The target was pyridoxamine 5'-phosphate oxidase from Thermogemmatispora.

Target sequence: MSQRDMRAALQRRSEIEITVKGRSSGRAYTYPVWFILEGEALYLLPVRGTETGWYKNLRQAPTLQVRAGQQTFATDVRLIEDQDRVAAITERFREKYGARQIQAYYPLINVAVEVPLSGQPG

Starting minibinder sequence: MEELEKRYEEYFKRYVKERGLKHITVREIRRKIRSFFEFLERNGIEPEMRELHIKFMIYADSKGIDLDKQ

Predicted complex (target, then binder):
Amino acid sequence: MSQRDMRAALQRRSEIEITVKGRSSGRAYTYPVWFILEGEALYLLPVRGTETGWYKNLRQAPTLQVRAGQQTFATDVRLIEDQDRVAAITERFREKYGARQIQAYYPLINVAVEVPLSGQPG
Amino acid sequence: MEELEKRYEEYFKRYVKERGLKHITVREIRRKIRSFFEFLERNGIEPEMRELHIKFMIYADSKGIDLDKQ
Repeated sequence: MSQRDMRAALQRRSEIEITVKGRSSGRAYTYPVWFILEGEALYLLPVRGTETGWYKNLRQAPTLQVRAGQQTFATDVRLIEDQDRVAAITERFREKYGARQIQAYYPLINVAVEVPLSGQPG
Repeated sequence: MEELEKRYEEYFKRYVKERGLKHITVREIRRKIRSFFEFLERNGIEPEMRELHIKFMIYADSKGIDLDKQ
């Protein structure tokens, strides 16, 4: 998959779908989420921080699939617990989605997820 | 806002059917969507129809509502 095509799809979108493996069932679960694109990665904010269901799944199996329109890829992810990094990511979410909405929807922000973009020749 | 609520309720019923989400009743769908729209109003959020589905799913997650057992 071309990284250029994926970046273009992501730059035009407000939401993506992620798919994670259920920690008890082993089934695939798909969620629409907000995201930001920064450098060579996507960043996600679990809505209830460490208590977020799909974040708990990633803690057990840190891999997910991303779908952005017709583009998909799967990758290992990094769990971000450094609070300075979480704060910086949160500010980027506030810029993209509005501070009012982030305050309203996110009762607890204490982790983030870094999703590296797949490096495929374009 | 009331027209958007009715339109989203119809969309979400189809979403539930298409995804095979069998753990939520039509009555519970209506109640949760009503609560979601009250949340939007209280927080001054004025969504467009195309934004409602992701915002509802994020809202449900923020309230710990399990729409699909894991």

All structures and effects on binding described here came from a predictive model, not from laboratory measurement.

The first candidate put methionine in place of the binder's Phe39, leucine in place of Ile45 and valine in place of Met57. Its predicted binding trailed that of the starting design. Phe39 had rested against the target's Ala104 and Tyr105, whereas methionine reached only Tyr105, and residue 45 traded the target's Gln101 and Tyr105 for Arg100. Thinner coverage of this target helix may have been the cost, although the binder's Phe36 picked up a contact with Tyr105.

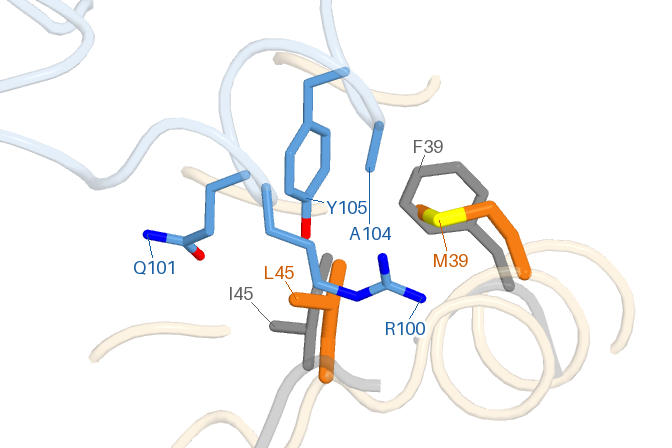
Leucine in place of Ile45 and methionine in place of Phe39 (old side chains gray, new orange), with target Arg100, Gln101, Ala104 and Tyr105 in blue. Only one of the repeated predictions is pictured each time, with dashes for its possible hydrogen bonds; a bond that most other predictions lack is treated as absent in the text.

With arginine in place of Ile54, leucine in place of Lys55 and phenylalanine in place of Ile58, the binder was predicted to hold the target far more loosely. All three original side chains had touched the target's Trp34, and Lys55 had hydrogen-bonded to its Gln101. The candidate could not be placed reliably, so crowding around Trp34 and loss of that bond were only possible causes.

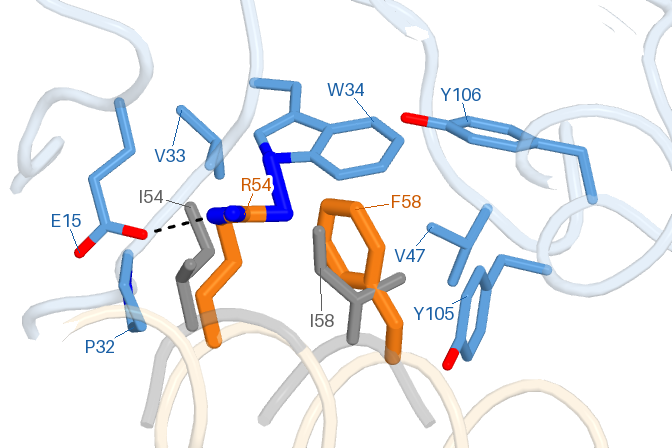
Arginine in place of Ile54 and phenylalanine in place of Ile58, with target Glu15, Pro32, Trp34, Val47 and Tyr105.

Following the introduction of proline in place of Ile45, alanine in place of Ile58 and aspartate in place of Gly64, the complex showed severely impaired binding in the prediction. No dependable arrangement emerged. Ile58 had lain against the target's Trp34, Val47 and Tyr105, a space that alanine's single methyl group probably could not fill, though the other edits may have contributed.

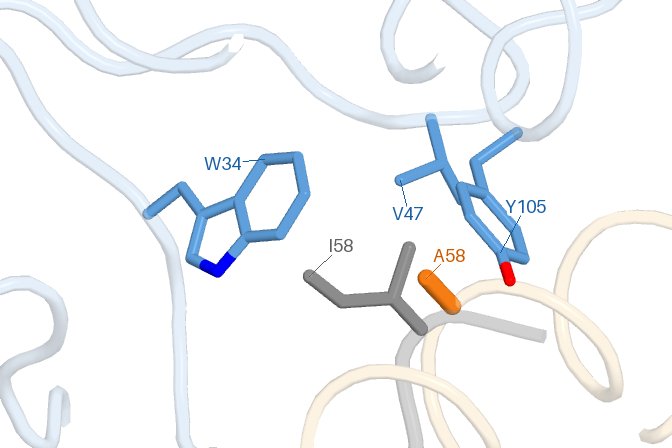
Alanine in place of Ile58, with target Trp34, Val47 and Tyr105.

The candidate with leucine in place of Ile54, serine in place of Lys55 and arginine in place of Gln70 was a much weaker predicted binder than the starting design. Leucine kept isoleucine's partners, but the short serine lost the target's Trp34 and Gln101 and only grazed its Tyr105. Arg70 found no lasting partner, whereas glutamine had hydrogen-bonded to the target's Tyr31 and Asn57. Positions 55 and 70 were therefore the likelier causes.

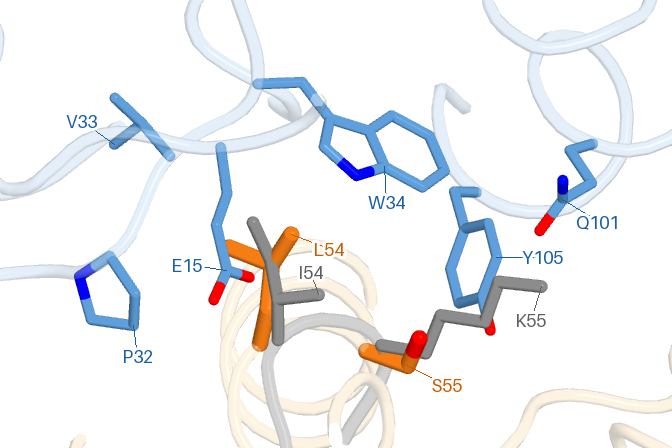
Leucine in place of Ile54 and serine in place of Lys55, with target Pro32, Trp34, Gln101 and Tyr105.

Valine in place of Ile58 with glutamine in place of Tyr59 amounted to a large downgrade in computed binding. Both original residues, neighbors on the binder's third helix, had leaned on the target's Tyr105. Shrinking them together may have left that ring poorly covered, but the candidate's placement was too uncertain to tell.

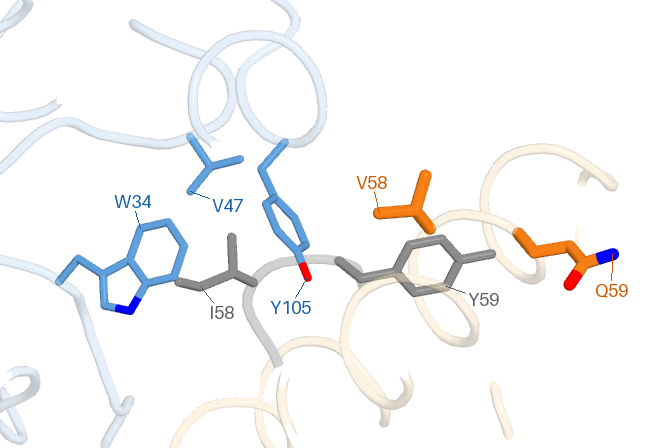
Valine in place of Ile58 and glutamine in place of Tyr59, overlaid on the earlier pose, with target Trp34, Val47 and Tyr105.

Binding was modelled for tyrosine in place of Phe39, alanine in place of Ile54 and asparagine in place of Asp61, which together hurt it badly. Ile54 had spanned the target's Glu15, Pro32, Val33 and Trp34, and alanine would offer that patch much less nonpolar surface. Without a trustworthy complex, no single edit could be blamed.

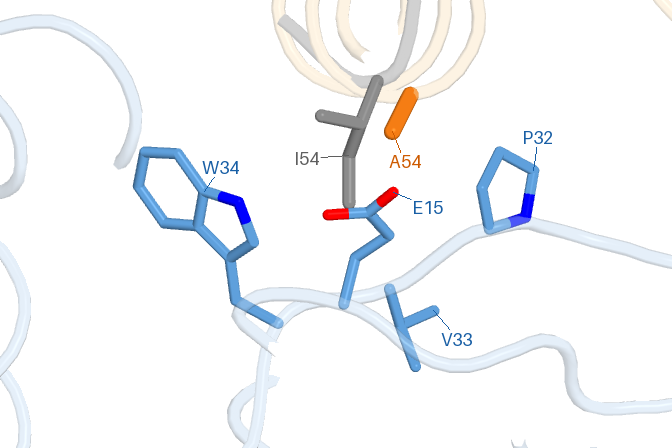
Alanine in place of Ile54, with target Glu15, Pro32, Val33 and Trp34.

The next candidate carried methionine in place of Phe39, valine in place of Ile45 and alanine in place of Ile58. Its predicted binding fell far behind that of the starting design, and its position on the target was unresolved. Each replaced residue had touched the target's Tyr105, again suggesting a cost to removing bulk around that ring.

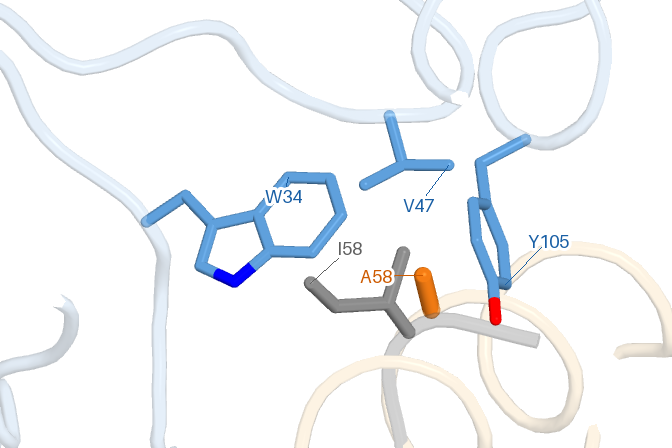
Alanine in place of Ile58, overlaid on the earlier pose, with target Trp34, Val47 and Tyr105.

Given phenylalanine in place of Ile45, arginine in place of Tyr59 and glutamate in place of Asp61, the binder was expected to attach much more loosely. Ile45 and Tyr59 had both met the target's Tyr105, while Asp61 had touched its Val47 and made a backbone hydrogen bond with its Arg48. The new contacts could not be established, leaving the cause open.

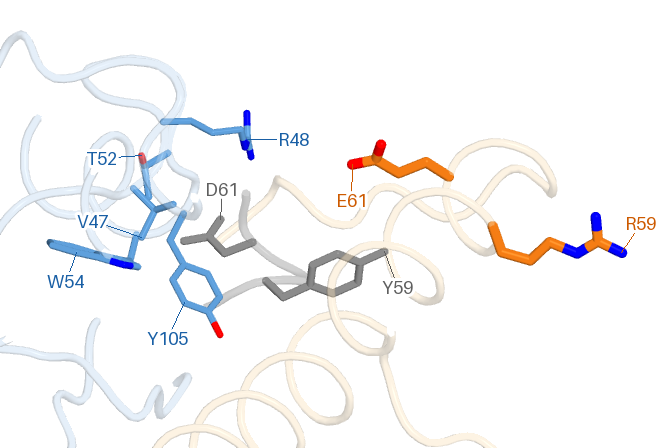
Glutamate in place of Asp61 and arginine in place of Tyr59, overlaid on the earlier pose, with target Val47, Arg48 and Tyr105.

After asparagine was put in place of Gly64, glutamate in place of Asp68 and glutamate in place of Lys69, the complex showed improved predicted binding. In the binder's tail, Asn64 lay against the target's Arg48 and hydrogen-bonded to it, where glycine had hardly made contact. Glu68 stayed on the target's Tyr29, and Glu69 gained a backbone hydrogen bond with that tyrosine and a salt bridge with the target's Arg27. The binder's Gln70 shifted from Tyr29 toward target residues 23 to 25. A more acidic tail plausibly suited this arginine-rich surface. All three edits were carried forward.

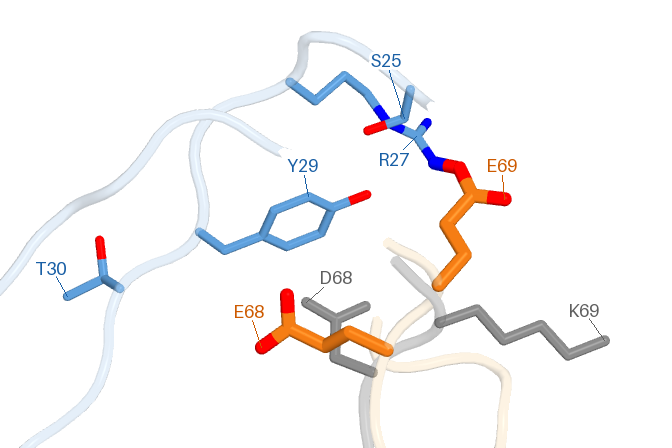
Glutamate in place of both Lys69 and Asp68, with target Ser25, Arg27, Tyr29 and Thr30.

The candidate with methionine in place of Ile45 was a stronger predicted binder than the best design so far, and the edit was kept. This loop residue touched the target's Gln101 and Tyr105 both before and after. A flexible, unbranched side chain may have fitted them better, but the contacts did not explain the gain: the binder even lost interactions with the target's Ala104, Arg100 and Arg27.

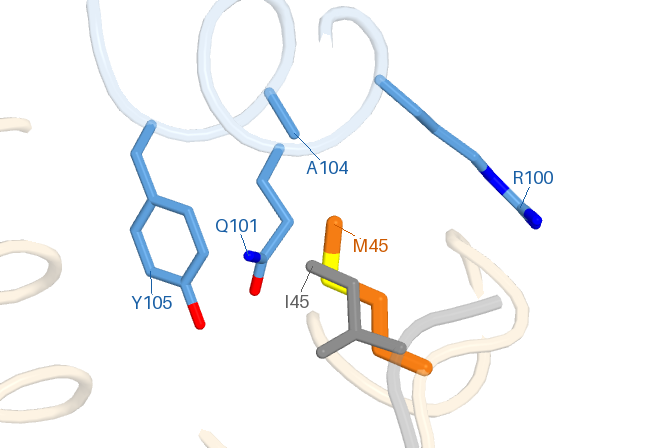
Methionine in place of Ile45, with target Arg100, Gln101, Ala104 and Tyr105.

Arginine in place of Lys55 with glutamine in place of Ile58 was a steep downgrade in modelled binding. Both new residues retained their predecessors' partners, including the target's Trp34 and Tyr105, although the binder's Tyr59 came away from Tyr105. Placing a polar amide among nonpolar groups can be costly, but these small contact changes did not account for so large a drop.

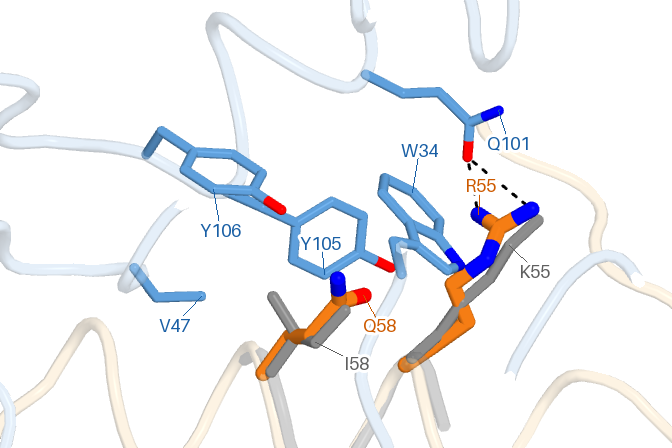
Glutamine in place of Ile58 and arginine in place of Lys55, with target Trp34, Val47, Gln101 and Tyr105.

Binding was computed for glutamate in place of the binder's own Arg27, valine in place of Ile54 and glycine in place of Asn64, which together neither helped nor hurt appreciably. Binder residue 27 had no regular partner in either form. Valine lost the target's Trp34, and the target's Arg48 lost its bonds to binder residues 61 and 64. New links from the tail to the target's Arg23 and Arg27 may have compensated. The edits were not kept.

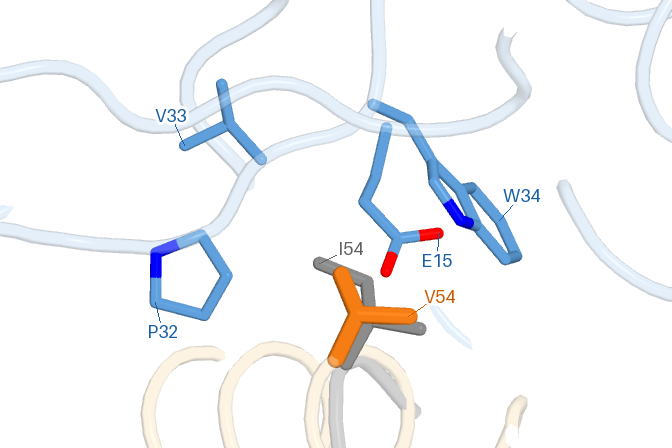
Valine in place of Ile54, with target Glu15, Pro32, Val33 and Trp34.

Another candidate had histidine in place of Asn43, proline in place of Lys55 and glycine in place of Asn64. Its predicted binding trailed that of the best design so far by a wide margin, with no credible bound position. The original residues had hydrogen-bonded with the target's Arg100, Gln101 and Arg48, respectively. Proline, which lacks a backbone amide hydrogen, may also have distorted the third helix.

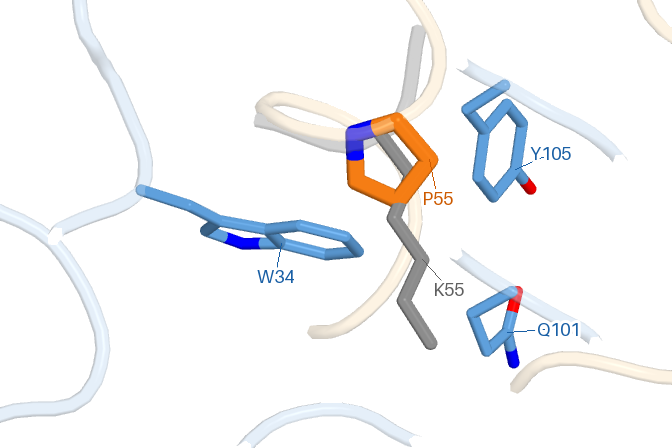
Proline in place of Lys55, with target Trp34, Gln101 and Tyr105.

With valine in place of Phe39, tryptophan in place of Ile58 and glutamate in place of Ser62, the binder was predicted to grip far more loosely. Ser62 had sat against the target's Pro107 and Ile58 against its Trp34, Val47 and Tyr105. Larger residues could have pushed the helix away, though the modelled complex was too uncertain to confirm this.

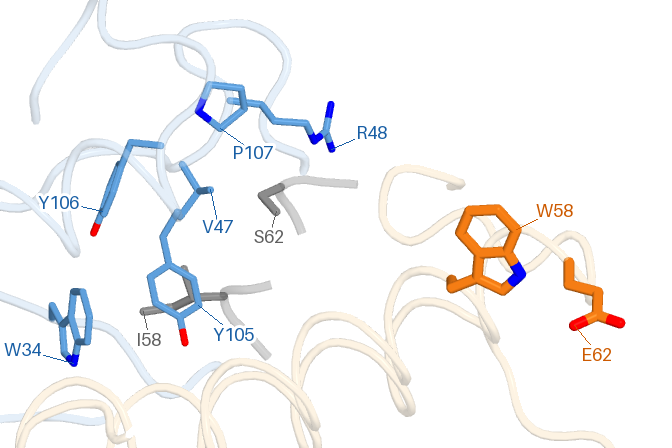
Tryptophan in place of Ile58 and glutamate in place of Ser62, overlaid on the earlier pose, with target Trp34, Val47, Tyr105 and Pro107.

Following a single edit, valine in place of Ile54, the complex showed essentially unchanged predicted binding. One carbon smaller, valine kept the target's Glu15, Pro32 and Val33 but no longer reached its Trp34, suggesting that this particular contact was dispensable. The best design so far retained isoleucine.

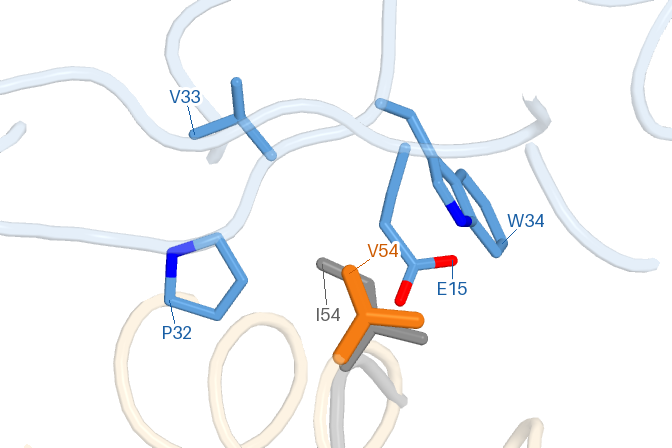
Valine in place of Ile54, beside target Glu15, Pro32, Val33 and Trp34.

The candidate with aspartate in place of Asn43, asparagine in place of Glu68 and asparagine in place of Gln70 was a far weaker predicted binder than the best design so far. Asn43 had made a backbone hydrogen bond with the target's Arg100, and Glu68 had rested on the target's Tyr29, which Gln70 only brushed. No reliable complex was available to explain why such modest changes cost so much.

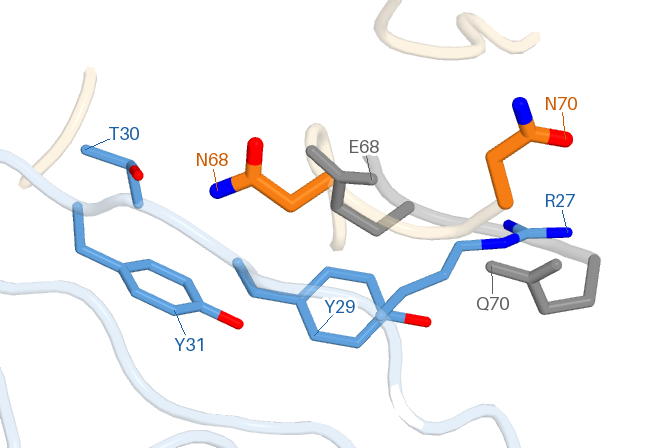
Asparagine in place of both Gln70 and Glu68, with target Arg27, Tyr29, Thr30 and Tyr31.

Arginine in place of Lys55 with tyrosine in place of Met57 proved an upgrade to predicted binding. Arginine, with its broader set of hydrogen-bond donors, preserved lysine's contacts and added a bond to the target's Tyr105. Methionine had touched only the target's Pro32, while the tyrosine ring also met its Tyr31, as did the binder's Asp66 and Glu68. Either edit could have driven the gain, and both were carried forward.

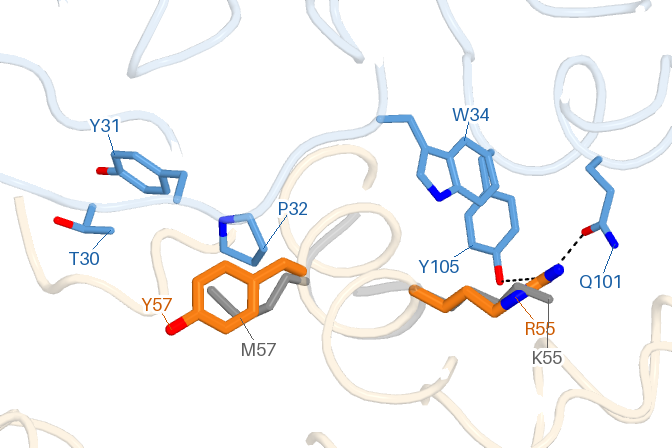
Arginine in place of Lys55 and tyrosine in place of Met57, with target Tyr31, Pro32, Trp34, Gln101 and Tyr105.

Binding was predicted for threonine in place of Arg50, valine in place of Arg55 and aspartate in place of Ser62, which together hurt it greatly. Arg50 had made no persistent contact, so suspicion fell on the other two positions. Valine could not reproduce arginine's hydrogen bonds to the target's Gln101 and Tyr105, and aspartate would bring a charge beside its Pro107. The candidate's own contacts remained undetermined.

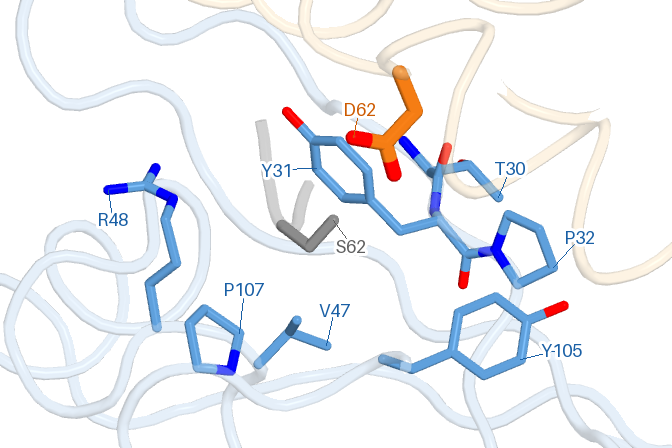
Aspartate in place of Ser62, overlaid on the earlier pose, with target Val47, Arg48, Tyr105 and Pro107.

A further candidate combined arginine in place of Lys6, valine in place of Ile54 and glutamine in place of Ile58. Its predicted binding surpassed that of the best design so far, and all three edits were kept. Residue 6 did not engage the target, while Val54 and Gln58 preserved the isoleucines' partners. The binder's His53 and Glu68 gained the target's Pro32 and Tyr29, respectively, but hydrogen bonds with the target's Arg48 disappeared and Tyr59 left the target's Tyr105. These exchanges did not clearly explain the gain. Gln58 had earlier accompanied a large loss, so its effect may have depended on neighbors such as Val54 and Tyr57.

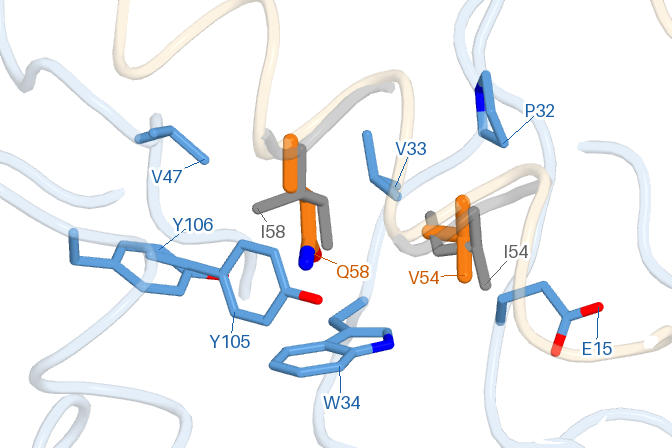
Valine in place of Ile54 and glutamine in place of Ile58, with target Pro32, Trp34, Val47 and Tyr105.

That candidate was the best overall, with a confidently modelled interface and far better predicted binding than the starting design. It carried Arg6, Met45, Val54, Arg55, Tyr57, Gln58, Asn64, Glu68 and Glu69 as new residues.

Final sequence: MEELERRYEEYFKRYVKERGLKHITVREIRRKIRSFFEFLERNGMEPEMRELHVRFYQYADSKNIDLEEQ

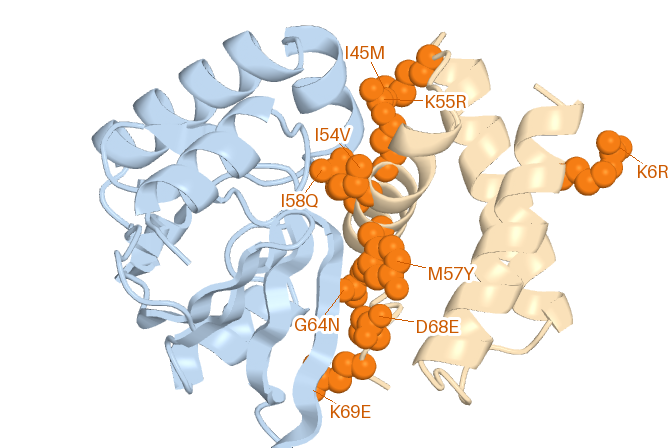
The final complex, with the target pale blue, the binder pale orange and the side chains that differ from the start as orange spheres.

The predictions favored a binder whose third helix covered the target's Pro32, Trp34, Val47 and Tyr105, supported by Phe39 and a flexible methionine at position 45. On that helix, they favored isoleucine or valine at 54, a long, positively charged hydrogen-bond donor at 55, and tyrosine at 57, which was tested only alongside Arg55. Position 58 suited a medium-sized side chain, either isoleucine or, in the final surroundings, glutamine. Asp61 and the small Ser62 remained against the target's Val47 and Pro107. In the tail, the preference was for asparagine at 64 beside the target's Arg48 and acidic residues at 66, 68 and 69 along its Tyr29 to Tyr31.

The predictions disfavored candidates with alanine or a large aromatic residue at binder position 58, alanine or arginine at 54, serine, leucine, valine or proline at 55, an acid at 62, or a replacement for Phe39 or Tyr59. Each of those edits came with others, so these cautions applied most firmly to the combinations tried.